Q: What are the two sequences?

A: The target, a 4'-phosphopantetheinyl transferase superfamily protein from Bacteroidales: MLRINDNIETVSEDTLIAEMALLPQWRRQEALRYKHMTGRRESVMAFRLLQEMTGIRDLEFVIGEHGKPSIKGHPELHFNLSHCHCAVACAVDDAPVGVDIERVGRYKRFLAECTLSDDEFHHIHYSSPDTSVPRPSAETDLLFTVLWTKKEALIKLLGIGIGSAEHIRNVLADYDGKVLFDTVVDKSGRYVCTEARFLSCAKLLMFGKKQ

The starting minibinder: MSEEIRREIREALEELKEEMRKVGLGDRYDAIREELREEKDRNLQELLKRVVQGLREVVDQLDELRESGDNPERIKRLAAKIYALIRAIRAKMA

Predicted complex (target, then binder):
Amino acid sequence: MLRINDNIETVSEDTLIAEMALLPQWRRQEALRYKHMTGRRESVMAFRLLQEMTGIRDLEFVIGEHGKPSIKGHPELHFNLSHCHCAVACAVDDAPVGVDIERVGRYKRFLAECTLSDDEFHHIHYSSPDTSVPRPSAETDLLFTVLWTKKEALIKLLGIGIGSAEHIRNVLADYDGKVLFDTVVDKSGRYVCTEARFLSCAKLLMFGKKQ
Amino acid sequence: MSEEIRREIREALEELKEEMRKVGLGDRYDAIREELREEKDRNLQELLKRVVQGLREVVDQLDELRESGDNPERIKRLAAKIYALIRAIRAKMA
Repeated sequence: MLRINDNIETVSEDTLIAEMALLPQWRRQEALRYKHMTGRRESVMAFRLLQEMTGIRDLEFVIGEHGKPSIKGHPELHFNLSHCHCAVACAVDDAPVGVDIERVGRYKRFLAECTLSDDEFHHIHYSSPDTSVPRPSAETDLLFTVLWTKKEALIKLLGIGIGSAEHIRNVLADYDGKVLFDTVVDKSGRYVCTEARFLSCAKLLMFGKKQ
Repeated sequence: MSEEIRREIREALEELKEEMRKVGLGDRYDAIREELREEKDRNLQELLKRVVQGLREVVDQLDELRESGDNPERIKRLAAKIYALIRAIRAKMA
């Protein structure tokens, strides 16, 4: 289940203090270590969303390999958090999940040249594989953000180490039939959020065998 | 567990050290490594944010160096590795 709270910019300091009172002690102390209100608000509101979705107030994390957190005492619950300036996202499922939320407006041509495969690069810049009719720049920016959130969500789903992330190459072609992406575009165009999941437990076992 | 993430970042950065020095960004490399050496009560999420920001500044400088024409393929390959590192570090931010 994926939930997005996209009203975090309107959270007043008084509301944030009230939300922090609902955190476990250890998390409240971590929240107080943020230097800036923006980062504190994002961190607090993301954790609060997890508490609401799980119904567990006294959450405690166990940190696994490569730093991916799990919920102590609840090995059957899988979750993932992401946030940007305007929104927080939380996914909770009975199987591994990755989520990423990003503001639209981060596209740069050099970034796309360095991070996209040739067919991904063509896809965001041109309206079809067989034409040279360029897309409007706003559409390119949106499509780039979609591809970026897919790659980030996939890394989080896989739980791979930092040195291994280079292998996420092409989210248009390489993961079809293996990973399900569910992408949400903000109606006002502020952000894109992508959730990534393995296609069923039977397909997960088949992926391990086919590797 | 924050020590495992810090170790992974340090290892990935070490692989970039010589390439960054070859393009004149050795001081940038040293600054990012220094951020990782600070142990005092630093919030891991704030550290990751600062490291990502430092890496973004590096790729911005690489883009400028590429425009000068001095070996744009080396610069592009280095930038691609740094963008991959940025993406991987962001995946560890909660």

Q: Where do they meet?

A: Binder helix 4 lies along target Cys114, Trp148, Glu152, Ile155 and Ile162. Helix 3 reaches target Tyr34, Lys108 and Phe110, and helix 1 meets target His66. All structures and binding changes here come from computation, not measurement.

Q: The first trial gives the binder M1W, I5D and N43Q. What happens?

A: Computed binding goes down sharply. Gln43 settles against target Arg33 and Tyr34, but Trp1 only grazes target Ile63, where methionine packed. Asp5 puts charge near greasy target Ile162, and binder Glu8 loses its hydrogen bond to target His66.

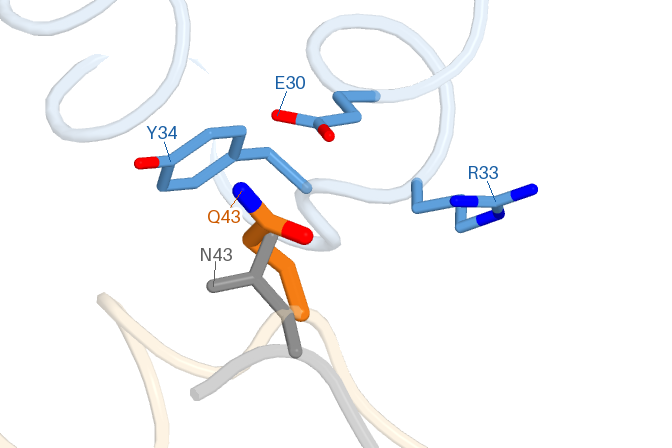
N43Q beside target Glu30, Arg33 and Tyr34, with the old side chain gray, the new orange and target residues blue. Here and below, any dashes link polar atoms that lie close in one sampled model; the description keeps to bonds found in a majority of the models.

Q: What about K49I, R66H and A80L?

A: They are predicted to destabilize the complex severely, leaving the binder's placement uncertain. Histidine probably cannot replace binder Arg66's salt bridge to target Glu113, and leucine may crowd target Cys114, where alanine fitted.

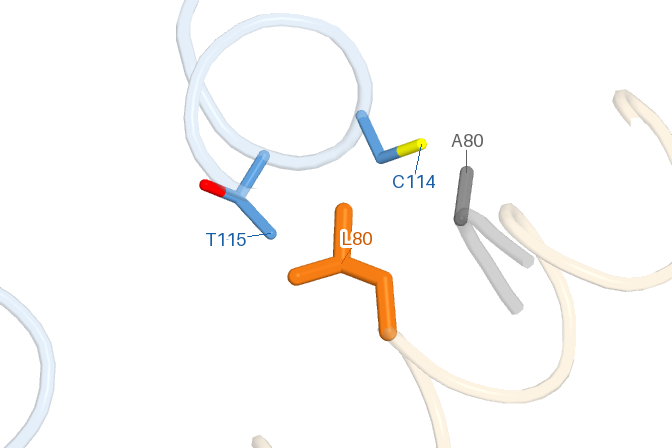
A80L, overlaid on the earlier pose, near target Cys114 and Thr115.

Q: And E4S, Q45K and R87T?

A: The set is predicted to be neutral. Ser4 bonds to the target backbone at Glu65 instead of His66, and Lys45 trades target Tyr34 for a like charge, Arg27. Thr87 loses target Trp148 and Lys151, but binder Arg90 gains a possibly compensating salt bridge to target Glu152.

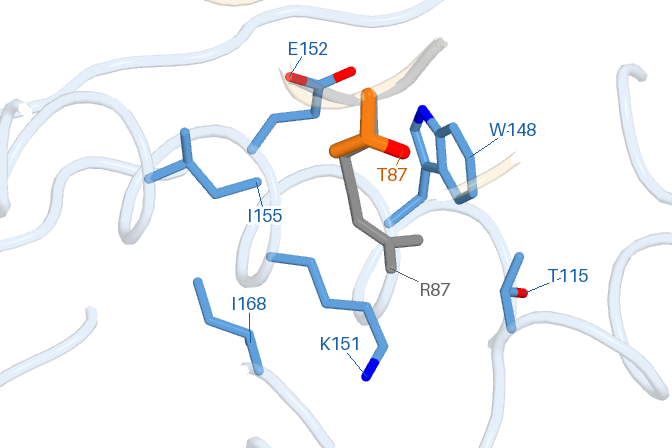
R87T with target Trp148, Lys151, Glu152 and Ile155.

Q: How do E8V, V59L and Y83H fare?

A: They are predicted to be strongly deleterious, with no reliable placement. Valine cannot make binder Glu8's hydrogen bonds to target His66 and Ile162. Histidine, smaller and more polar than binder Tyr83, may cover target Leu111, Cys114 and Thr115 poorly.

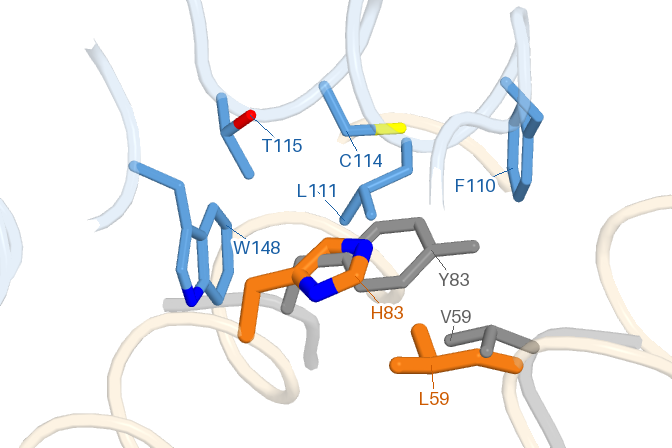
Y83H and V59L near target Phe110, Leu111 and Cys114.

Q: What do D63E, K76F and R90K do?

A: Computed binding drops steeply, and the binder shifts. Glu63 still touches target Phe110, but Phe76 meets target Cys114 instead of Glu113, and Lys90 loses arginine's salt bridge to target Glu102.

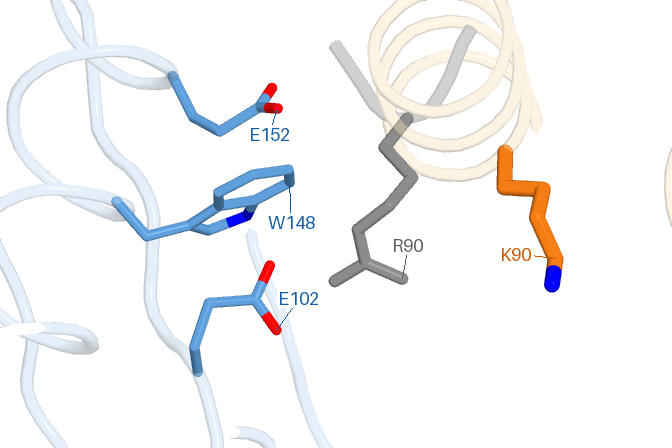
R90K with target Glu102, Trp148 and Glu152.

Q: What about N43S, D63E and R87L?

A: These are predicted to boost binding, giving a new lead. The longer Glu63 reaches target Lys108 for a salt bridge. Leu87 keeps contact with target Trp148 without bringing positive charge beside Lys151, while binder Arg90 and Ala91 gain bonds to target Glu152. Ser43 makes little contact.

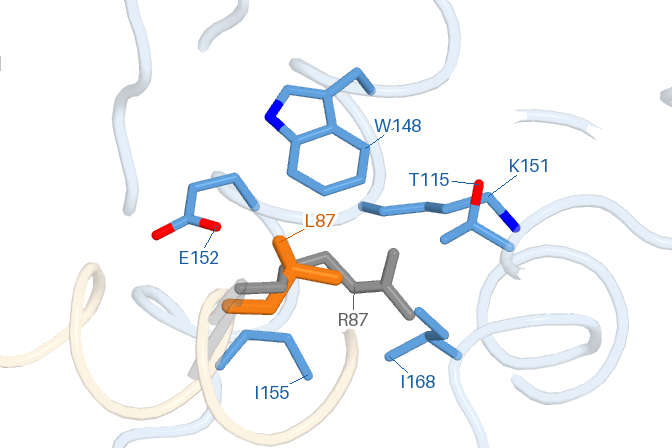
R87L among target Trp148, Lys151, Glu152 and Ile168.

Q: On that lead, what follows from E63D, L87S and A91D?

A: Computed binding goes down. Asp63 loses the bridge to target Lys108. Ser87 hydrogen-bonds to target Glu152 but abandons Trp148, and Asp91 loses target Ile155. Hydrophobic contact probably suits this patch better.

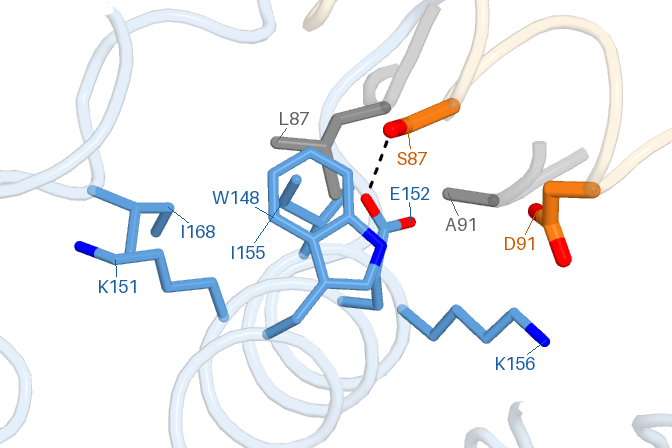
L87S and A91D near target Trp148, Glu152, Ile155 and Lys156.

Q: And E63Y, K76E and A94V?

A: They are predicted to diminish binding. Tyr63 keeps target Phe110 but loses the Lys108 bridge, and Glu76 faces a like charge in target Glu113. These costs apparently outweigh Val94's new contacts with target Arg27, Phe61 and Pro69.

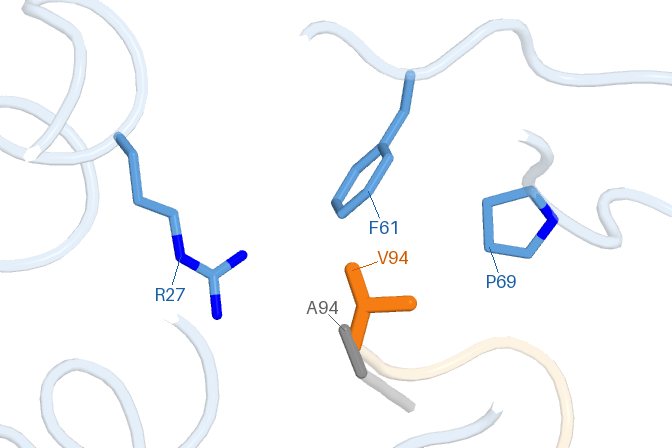
A94V with target Arg27, Phe61 and Pro69.

Q: What of D60K, L62E and K76E?

A: The complex is predicted to be greatly destabilized, its arrangement uncertain. Binder Asp60 paired with target Lys108, which lysine should repel. Glu76 may again repel target Glu113, and Glu62 puts charge near target Phe110.

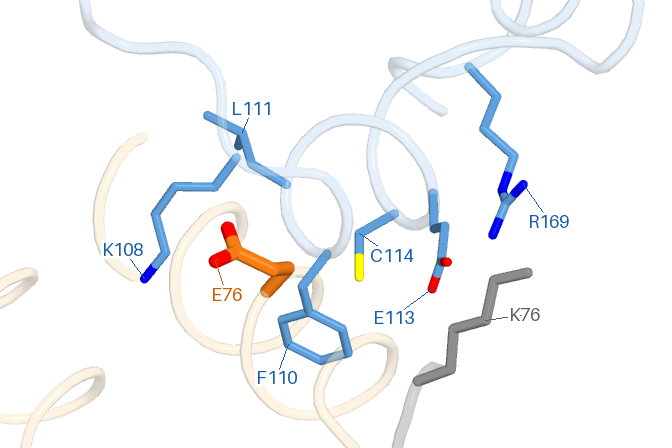
K76E, overlaid on the earlier pose, near target Glu113 and Arg169.

Q: How about Q45N, A80S and A94Q?

A: The trio is predicted to be beneficial and becomes the current lead. Asn45 hydrogen-bonds to target Tyr34, which glutamine only brushed. Ser80 stays small while adding a bond to the backbone of target Cys114. Gln94 rests on target Pro69, its backbone bonding to His83. Binder Glu46 and Lys49 also gain bonds to target His36 and Glu42, respectively.

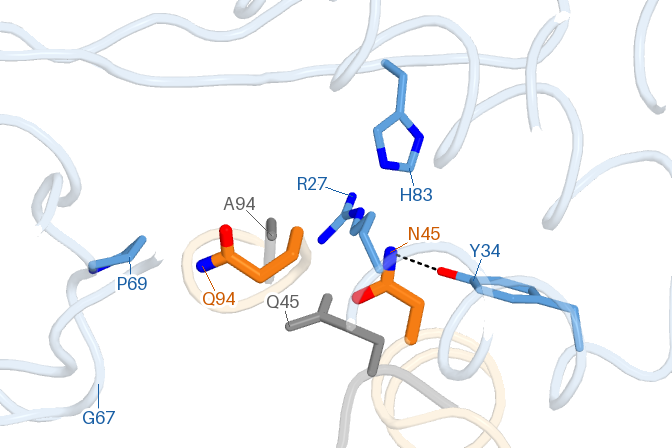
A94Q and Q45N with target Tyr34, Pro69 and His83.

Q: What happens with D41E, K76F and K92R?

A: Computed binding falls heavily, and no dependable arrangement emerges. Phe76 removes the positive charge beside target Glu113. Binder Lys92 bonded to the backbones of target His66 and Ile160, where arginine's broader tip may not fit.

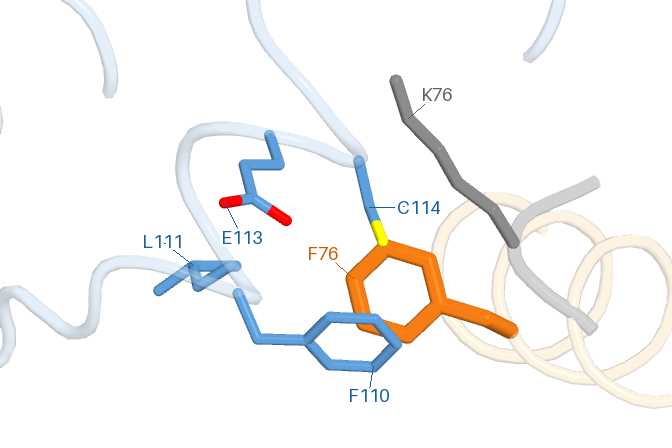
K76F, overlaid on the earlier pose, near target Phe110, Glu113 and Cys114.

Q: And L62N, L87Y and K92T?

A: These are predicted to diminish binding drastically, with the placement in doubt. Threonine is probably too short for binder Lys92's bonds, and Tyr87 may be too bulky between target Trp148 and Ile155.

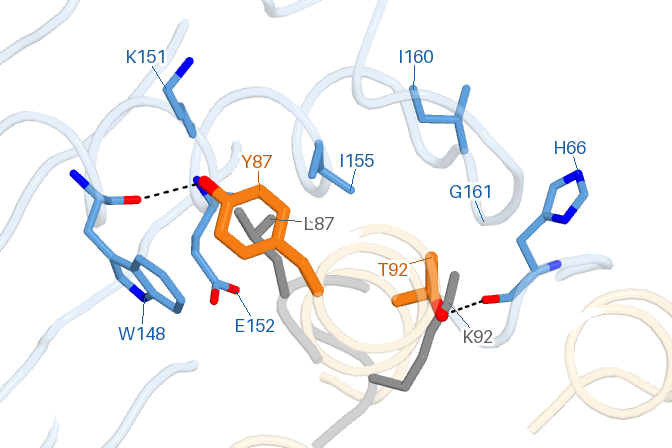
L87Y and K92T near target His66, Trp148, Ile155 and Ile160.

Q: What do E4R, R56E and Q94F bring?

A: Computed binding is about unchanged. Arg4 bonds to the target backbone at Gly64 instead of His66. Glu56 removes a like charge near target Arg106 without pairing with it. Phe94 trades the bond to target His83 for contact with Phe61.

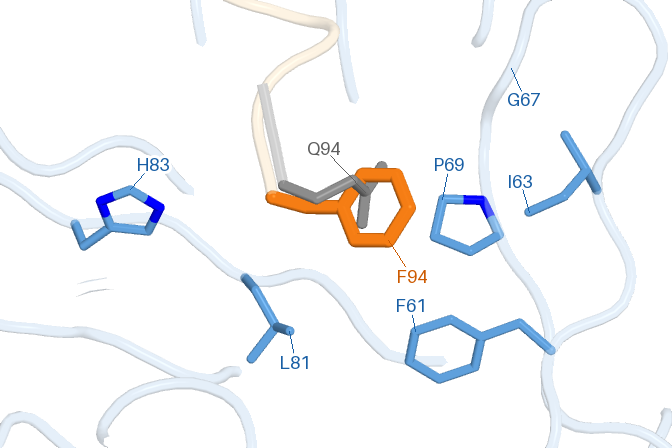
Q94F with target Phe61, Pro69 and His83.

Q: What about R66A, L87M and R90K?

A: The predicted effect is neutral. Flexible, hydrophobic Met87 keeps leucine's contacts. Ala66 loses the bridge to target Glu113, and Lys90 keeps target Glu102 but not Glu152. The contacts don't explain why these losses are tolerated, but R90K alone seems an unlikely cause of the earlier drop.

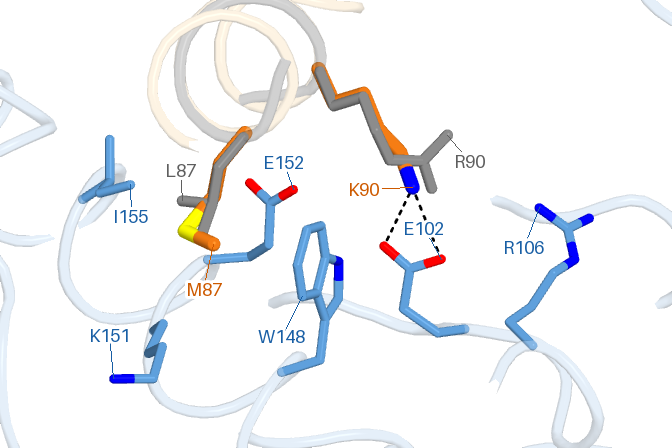
L87M and R90K with target Glu102, Trp148 and Glu152.

Q: And N45Y, E46D and R56E?

A: Computed binding holds roughly level. Tyr45 exchanges the hydrogen bond to target Tyr34 for packing that extends to His83. The shorter Asp46 keeps target Lys35 but loses Tyr34 and His36, and Glu56 again finds no partner.

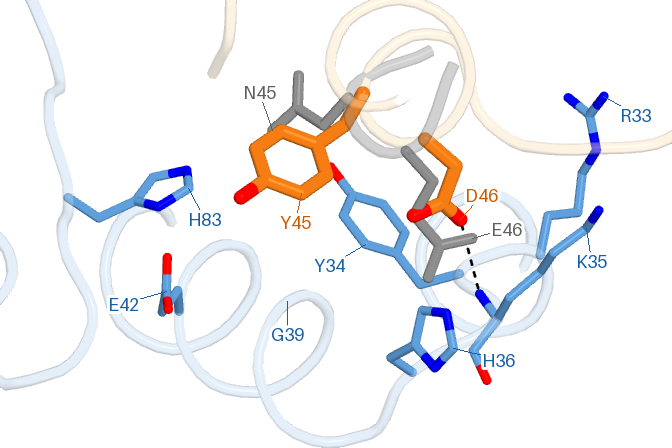
E46D and N45Y near target Tyr34, Lys35, His36 and His83.

Q: Which design is best overall?

A: The lead carrying N43S, Q45N, D63E, A80S, R87L and A94Q, with a confidently modelled interface and predicted binding far above the start: MSEEIRREIREALEELKEEMRKVGLGDRYDAIREELREEKDRSLNELLKRVVQGLREVVDQLEELRESGDNPERIKRLASKIYALILAIRAKMQ

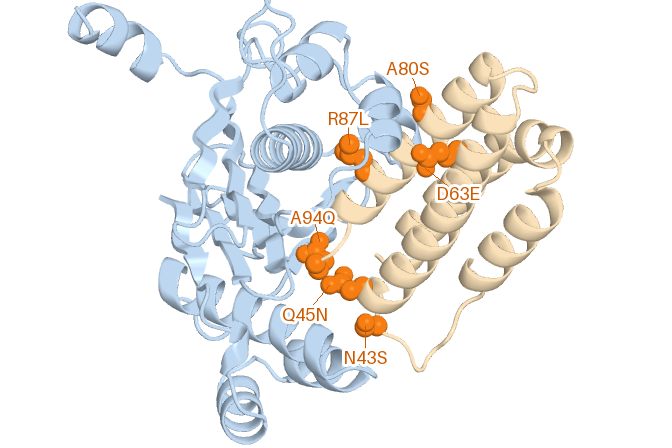
The final complex, target pale blue and binder pale orange, with changed side chains as orange spheres.

Q: What does this target want from a binder?

A: Substitutions came in groups, so individual credit is inferred. On helix 4, the predictions favor leucine or methionine at 87 against target Trp148 and Ile155, small residues at 80 and 91, and Tyr83 over target Leu111. They also favor Lys76 beside target Glu113, a positive residue at 90 for target Glu102, and Lys92 for the target backbone.

Elsewhere, they favor binder Asp60 and Glu63 for target Lys108, Glu8 for target His66, and a side chain at 45 that engages target Tyr34. Positions 4, 56 and 94 look tolerant. They disfavor bulk at 80, an aromatic at 87, reversed charge at 60 or 76, and replacing Lys92.